Scientist: The target is named Secreted protein, and its sequence, possibly a single domain, is: MKMRAIAGFAMIGLWGAIASAQAQDKVVQPQQTFSFMPNAYGCLSKDKFDSADQHAQAGEQQKMQEFFTGFQCIPAPEGAHFRVVQVVGHDVEFVNAANSDTQGLWTADRFIKQ

The starting nanobody, numbered sequentially along its chain, is: QWQLVESGGGLVQAGGSLRLSCTASGFTISDYHVGWYRQTAGNEREWVAFILKSGFTLYADSVKGRFTISRDNAKNTVYLQMNSLKPEDTAVYYCAAANDDDLKNAHWGQGTPVTVSS

Folding the sequences together gives this model.
Amino acid sequence: MKMRAIAGFAMIGLWGAIASAQAQDKVVQPQQTFSFMPNAYGCLSKDKFDSADQHAQAGEQQKMQEFFTGFQCIPAPEGAHFRVVQVVGHDVEFVNAANSDTQGLWTADRFIKQ
Amino acid sequence: QWQLVESGGGLVQAGGSLRLSCTASGFTISDYHVGWYRQTAGNEREWVAFILKSGFTLYADSVKGRFTISRDNAKNTVYLQMNSLKPEDTAVYYCAAANDDDLKNAHWGQGTPVTVSS
């Protein structure tokens, strides 16, 4: 069934996404390649990601959605490969795996699939 | 003043191609991150493709491999090349530009309709 896209500028369907990074066996490293977990997103800056994520974790969906309708954050595609540029705490800057870009979008390490 | 204008939409048969343009006036588009969005009747706008000031690009899964976003700074324009079009790509396509400062600098175009017939 092809339901229309749901709701609201890509509501971040955070079904069970509260689980911390799986196991912590692997720490995200600069230059690591990866794909995203489901329901991941990225934002234009670290500060914008941190603000959006604070709302997401607080269950404040309307406030979270404003970052998407305000063109500050976008859903992360699951079917692509990316490369870590830098890590600041749990925040991760990423670019496409296949290029030499040094500036990208920001996400959280919990969204990174090994 | 500050304006984004989309163009290049129209009617095309499935399997065909279109190139959309997003041209800025009143500001230099290369200083901005640019995104393409689309909206179908009765649904909310969905993100399609994104290009940072740095040239980093990102695509929604539904268009990856078929659509390409690019910049032509000499023409103050961002393009969306849409190949292998499908009926489900039918929508009004919008571009938006934002910089690193805050939401008040975001600019949205008024949209260009695209219809893909079977």

Colleague: Every structure and binding outcome here comes from computation rather than experiment.

Scientist: Would L52I+F56R+A96M be worth keeping?

Colleague: No, predicted binding declines sharply. Binder Phe56 originally lies against target Phe94, Val95, Asn96 and Leu105, while binder Leu52 meets target Gly104 and Leu105, and binder Ala96 meets target Phe71. The variant finds no reliable pose. Arginine may suit that largely nonpolar patch poorly, but its effect isn't isolated.

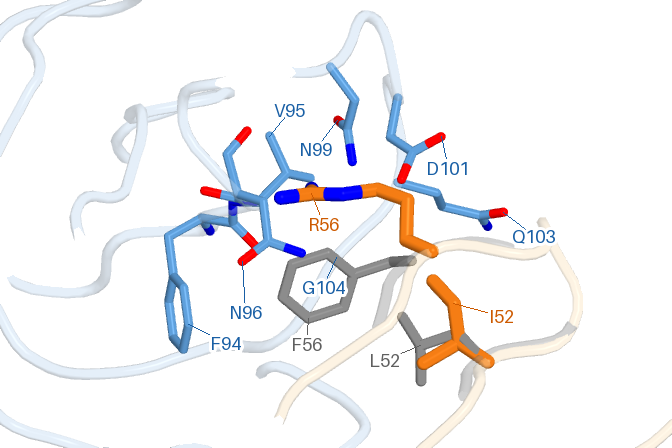
F56R and L52I are laid onto the earlier pose, with old side chains gray, new ones orange, and target residues including Phe94 and Val95 blue. In every panel, a dashed line is a polar contact in that particular model; the text follows the consensus of the predictions, so the two can differ.

Scientist: Is S54D+F56M a stronger binder than the starting design?

Colleague: Yes, it is predicted to be much stronger, and becomes the template for further edits. In CDR2, Asp54 keeps serine's hydrogen bond to the target's Gln103 backbone and adds target Thr102. Binder Met56 also reaches Thr102, holding target Val95 and Asn96 while giving up Phe94, Leu105 and a backbone bond to Asp101. Flexible methionine may let the binder settle better, as its framework Arg45 now bonds to the target's Thr69 backbone.

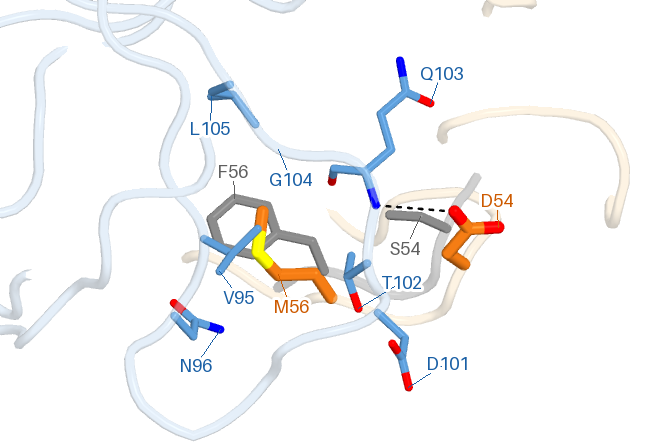
F56M and S54D appear beside target Val95, Asn96, Thr102 and Gln103.

Scientist: T57Y+A98Y+L103I: keep or toss?

Colleague: Toss; modelled binding worsens greatly. In CDR3, Tyr98 keeps alanine's contact with target Phe71, bonds to its backbone and adds target Leu44. Binder residue 103 moves from Leu44 to target Lys48, Phe71 and Gln72, and binder Tyr57 retains the backbone bond to target Asn96. However, binder Glu44 and Arg45 lose target Thr69, which may outweigh the gains.

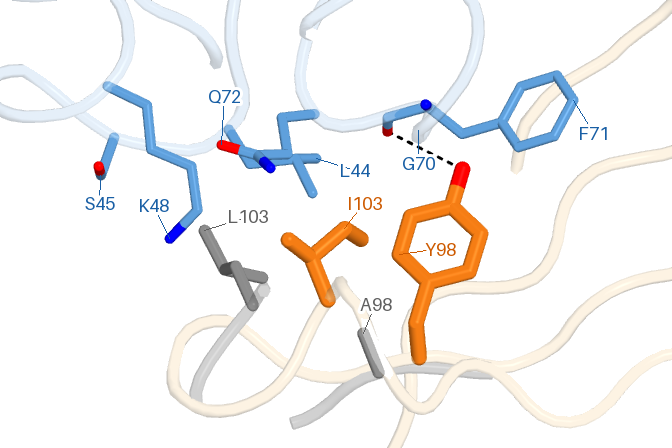
L103I and A98Y are shown with target Leu44, Lys48 and Phe71.

Scientist: Where does T57Q+A98W land relative to the template?

Colleague: Far below it in the predictions. Binder Gln57 preserves the backbone bond, and Trp98 adds one to target Phe71. Again the framework loses target Thr69, and its Trp47 leaves target Ile74. A large ring replacing alanine may push the framework out of place.

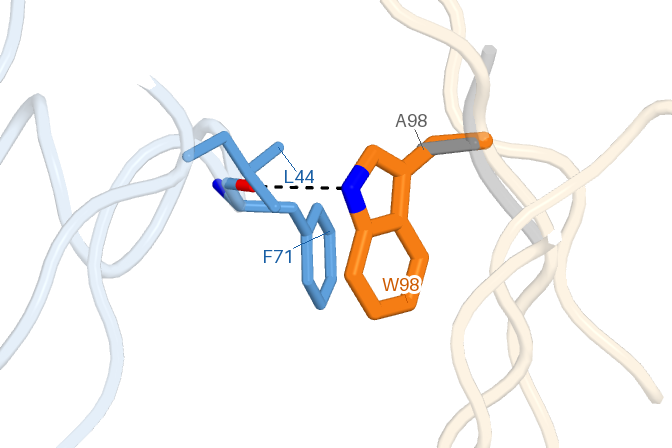
A98W appears near target Leu44 and Phe71, with the old binder laid onto the new pose.

Scientist: Is L52K+L58Q+A96V+L103V predicted to be an improvement?

Colleague: No, a large step backward, with no dependable pose. Binder Leu52 and Leu58 both cover target Leu105 in the template, and Leu58 also touches target Phe82. Charged or polar replacements plausibly match these oily side chains badly, though the other edits could contribute.

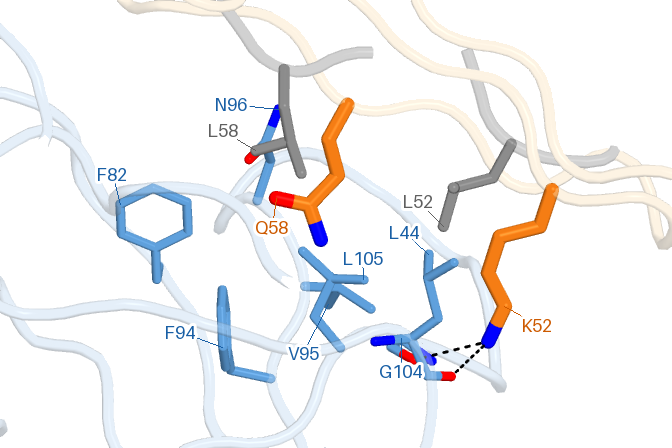
L58Q and L52K are drawn with target Phe82 and Leu105.

Scientist: Does A97V+A98V+L103F strengthen or weaken binding?

Colleague: It is predicted to weaken it greatly. Binder Val98 adds target Leu44 and binder Phe103 adds target Lys48, while Val97 makes no lasting contact. Meanwhile the framework loses target Thr69 and binder Asp54 loses target Thr102, so extra CDR3 bulk seems to cost contacts elsewhere.

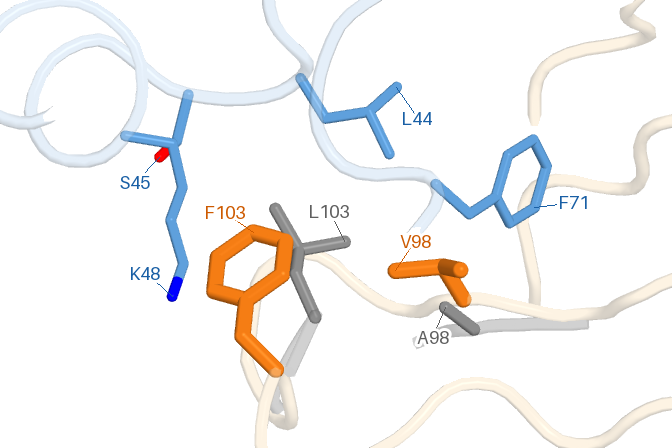
L103F and A98V appear beside target Leu44, Lys48 and Phe71.

Scientist: Would H33W+G35L+M56T+T57H be worth adopting?

Colleague: No, computed binding falls steeply. In CDR1, His33 and Gly35 only graze target Phe71, and both grow larger, while threonine shortens the binder side chain lying on target Val95, Asn96 and Thr102. Without a trustworthy pose, the cause stays open.

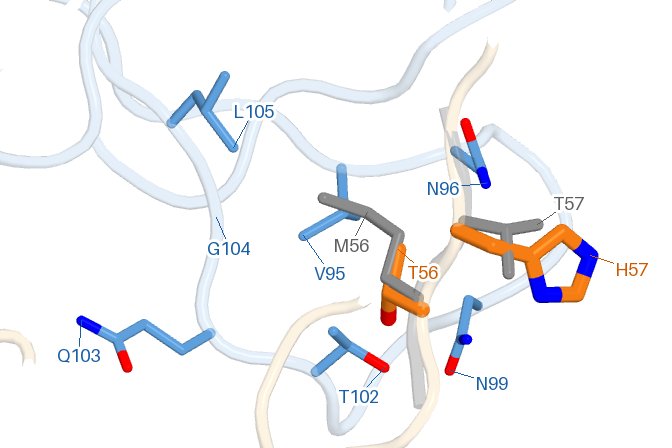
M56T and T57H are laid onto the earlier pose near target Val95, Asn96 and Thr102.

Scientist: Is H33S+G35W stronger than the template?

Colleague: No, it is predicted to be about equivalent, so the template stays. Binder Trp35 rests on target Leu44 and Phe71, where glycine offered almost nothing, and small Ser33 may leave it room. But the pose shifts, the framework loses target Thr69 and binder Phe50 leaves Phe71, apparently cancelling the gains.

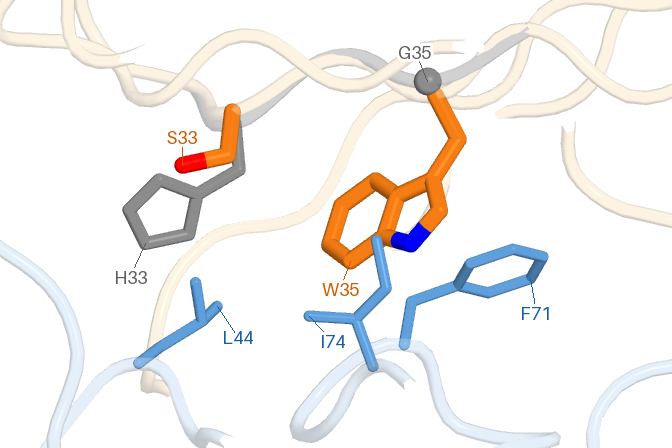
G35W and H33S appear near target Leu44 and Phe71, with the old binder overlaid on the new pose.

Scientist: Keep or toss V34W+M56L?

Colleague: Toss; expected binding is far worse. Binder Trp34 merely brushes target Phe71, as valine did. Binder Leu56 meets target Phe82 in place of Val95, Asn96 and Thr102. Losing that patch probably hurts, although either edit could be responsible.

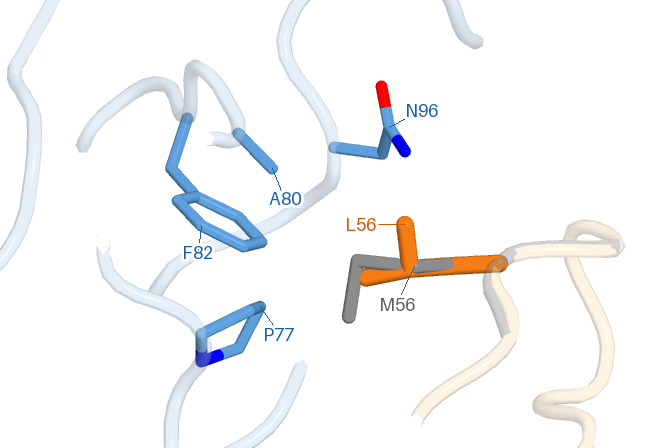
M56L appears near target Phe82 and Asn96, with the old binder overlaid on the new pose.

Scientist: Where does H33Y+T57H+A98W+D100H land?

Colleague: Far below the template in predicted binding. It replaces binder Asp100, which hydrogen-bonds to target Gln103, and enlarges two residues near target Phe71. No convincing pose emerges to show which matters.

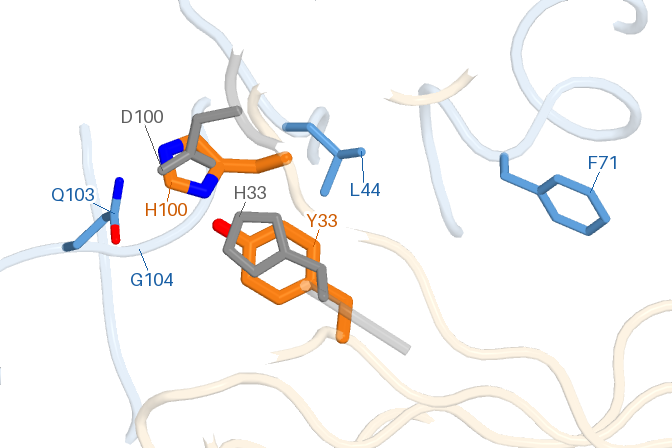
H33Y and D100H are shown with target Leu44, Phe71 and Gln103.

Scientist: Is D54S+M56F+A98I+L103I an improvement?

Colleague: No, a big predicted step backward, without a settled pose. It undoes the helpful CDR2 pair from round two and puts branched isoleucines where the binder meets target Phe71 and Leu44. Either change could be costly.

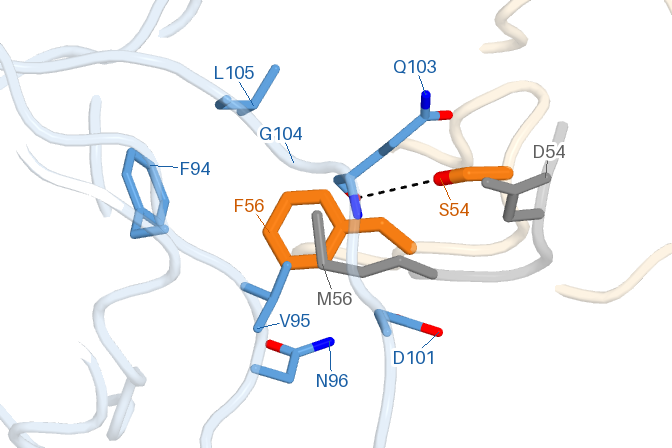
M56F and D54S appear beside target Val95, Asn96 and Gln103.

Scientist: Does T57I+A98R+N105S strengthen or weaken binding?

Colleague: It is predicted to strengthen it, and becomes the template. Binder Ile57 keeps the backbone bond to target Asn96, and Ser105, like asparagine, has no steady contact. Binder Arg98 keeps target Phe71 and adds Leu44, despite approaching the target's positive Lys48. Binder Asp102 gains a salt bridge to Lys48, perhaps offsetting that repulsion, though it nears the target's negative Asp47. Tyrosine and valine at 98 also reached Leu44, so that contact alone is unlikely to explain the gain.

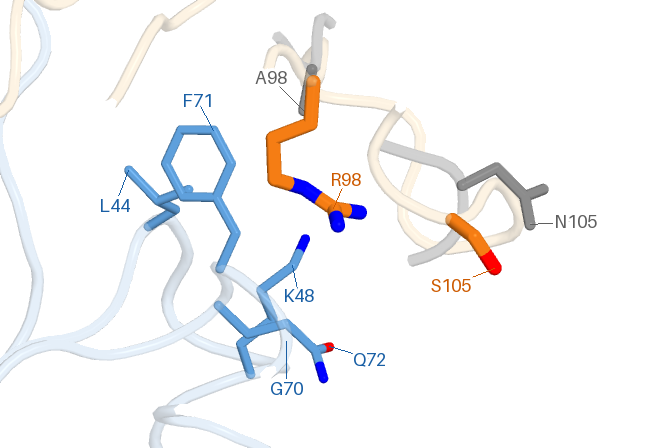
A98R and N105S are drawn with target Leu44, Lys48 and Phe71.

Scientist: Would D54E+M56Q be worth keeping?

Colleague: No, modelled binding declines. Binder Glu54 hydrogen-bonds to target Gln103, which Asp54 now only skims, but binder Asp100 loses its bond there. Binder Gln56 keeps target Val95 and bonds to the Asn96 backbone, while losing Gly104. These polar contacts may not repay the loss of methionine's nonpolar packing.

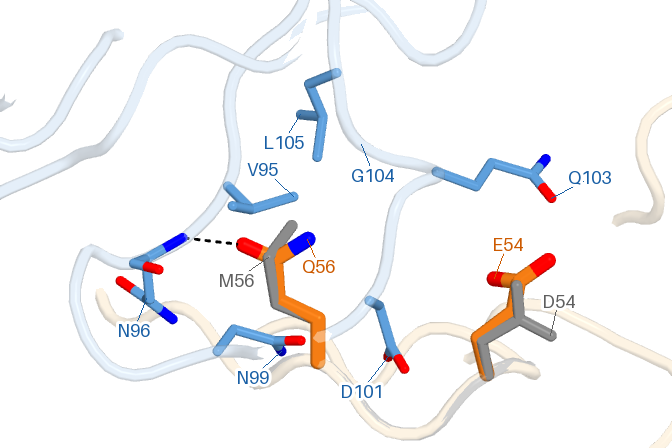
M56Q and D54E appear beside target Val95, Asn96 and Gln103.

Scientist: Is G35F+I57R+D100S a stronger binder?

Colleague: No, it is predicted to be much weaker. Binder Phe35 gains target Leu44 and Phe71, and Arg57 keeps the backbone bond, but binder Ser100 drops the bond to target Gln103. The pose shifts and binder Phe50 leaves Phe71, as with Trp35, suggesting that a ring at 35 competes for that surface.

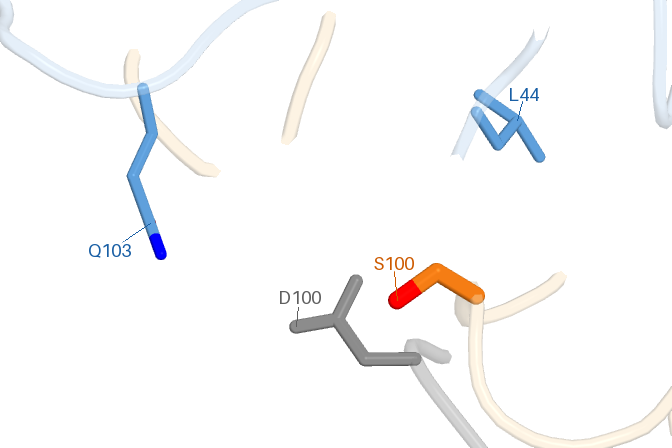
D100S is shown with target Leu44 and Gln103.

Scientist: A96S+D100N+D102S+A106S: keep or toss?

Colleague: Toss; computed binding worsens severely. Binder Ala96 and Ala106 both touch target Phe71, and neither serine stays there, perhaps because hydroxyls suit the ring less well. The bond to target Gln103 and the salt bridge to target Lys48 also disappear with the aspartates.

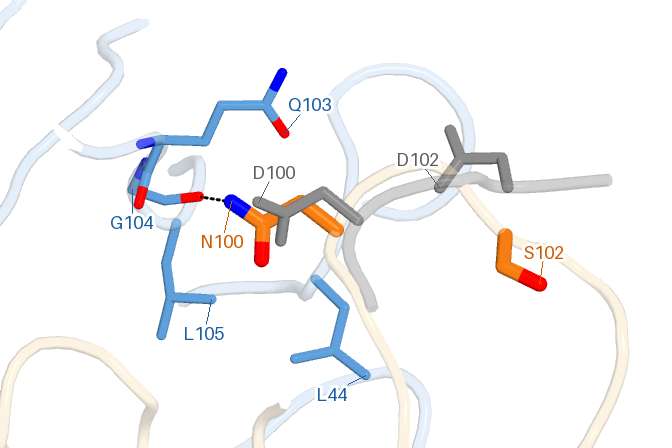
D100N and D102S appear with target Leu44 and Gln103, the old binder overlaid on the new pose.

Scientist: Where does D54S+M56F+R98I+A106G land?

Colleague: Far below the template, by prediction. Binder Ser54 scarcely touches the target, while Phe56 adds target Phe94. Binder Ile98 loses target Leu44, and binder Gly106 loses target Phe71. Thinner coverage around Phe71 may outweigh the extra CDR2 contact.

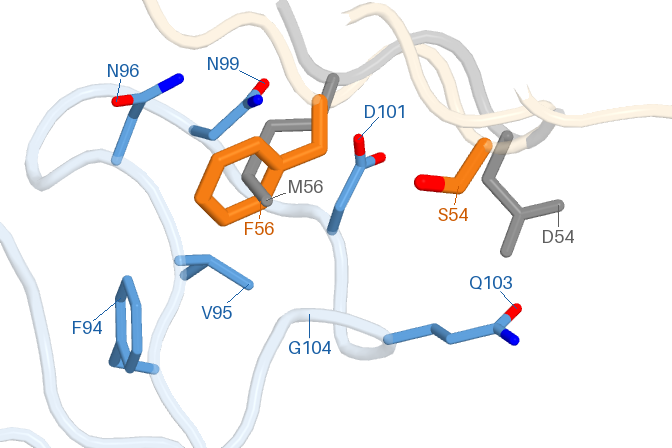
M56F and D54S are drawn with target Phe94, Val95 and Gln103.

Scientist: Is H33Y+L58F+R98S+D102S predicted to improve on the template?

Colleague: No, it is a major setback, and the pose is uncertain. It removes the binder's long Arg98 side chain and its salt bridge to target Lys48. Binder Phe58 might also crowd target Phe82 and Leu105, where leucine fits.

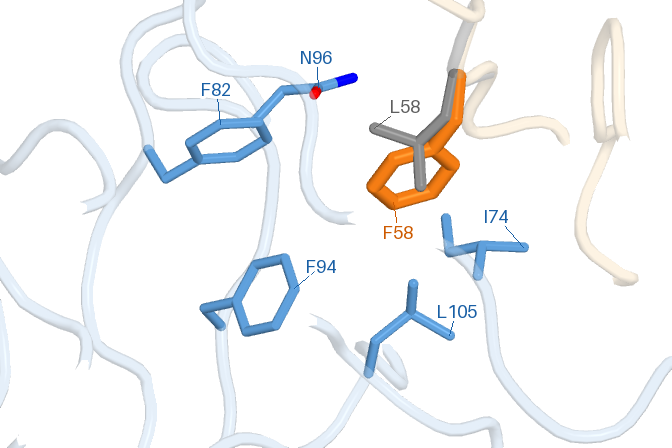
L58F is laid onto the earlier pose near target Ile74, Phe82 and Leu105.

Scientist: Does F50M+D54S+L58I+L103E strengthen or weaken binding?

Colleague: It is predicted to strengthen it, and all four edits are kept. Binder Met50 holds target Phe71 and Ile74 and adds Leu105, while binder Ile58 trades target Phe82 and Leu105 for Ile74 and Pro77. The pair may share this nonpolar surface better. Binder Ser54 bonds to the target's Gln103 backbone, and Glu103, like the template's leucine, has no steady contact. Binder Tyr37 gains a bond to the target's Phe68 backbone, although binder Asp100 loses its bond to Gln103.

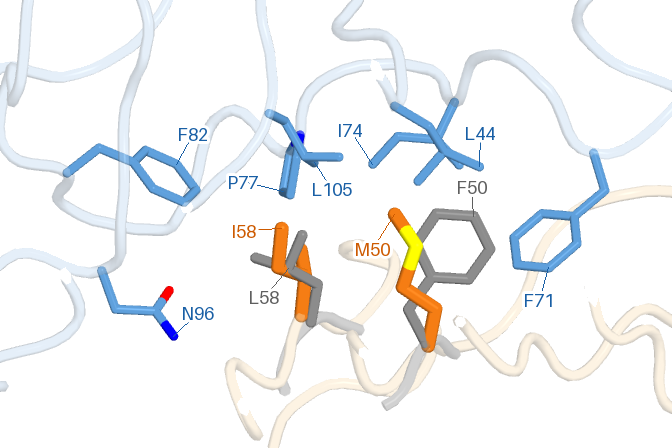
L58I and F50M appear beside target Phe71, Ile74, Pro77 and Leu105.

Scientist: Which design is best overall?

Colleague: This last one, carrying F50M+F56M+T57I+L58I+A98R+L103E+N105S, with residue 54 back to serine. It has a confidently modelled interface and is predicted to bind far better than the start: QWQLVESGGGLVQAGGSLRLSCTASGFTISDYHVGWYRQTAGNEREWVAMILKSGMIIYADSVKGRFTISRDNAKNTVYLQMNSLKPEDTAVYYCAARNDDDEKSAHWGQGTPVTVSS

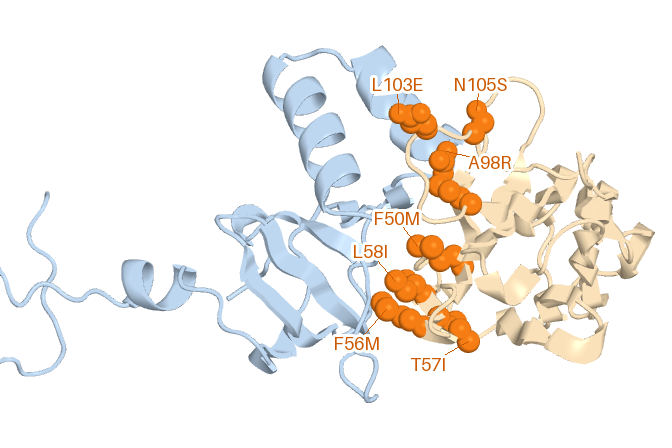
The final complex shows the target in pale blue and the binder in pale orange, with side chains changed from the start as orange spheres.

Scientist: What does this target want from a binder?

Colleague: The predictions favor surrounding target Phe71 with the binder's His33, Tyr37, Met50 and Trp108, plus small alanines at 96 and 106. They favor Arg98 there too, accompanied by binder Asp102 pairing with target Lys48.

In CDR2, they favor flexible, nonpolar methionine at 50 and 56, aliphatic residues at 52 and 58, and a short hydrogen-bonding side chain at 54. Binder residue 57 holds target Asn96 through its backbone. The binder's Arg45, Asp61 and Lys64 also bond to the target backbone, and its Trp47 covers target Ile74 and Pro75.

They disfavor rings at binder 98, polar replacements at 52, 56 and 58, and added bulk that pulls the framework off target Thr69; rings at 35 bring no net gain. Because every round combines edits, these preferences remain inferences about individual positions.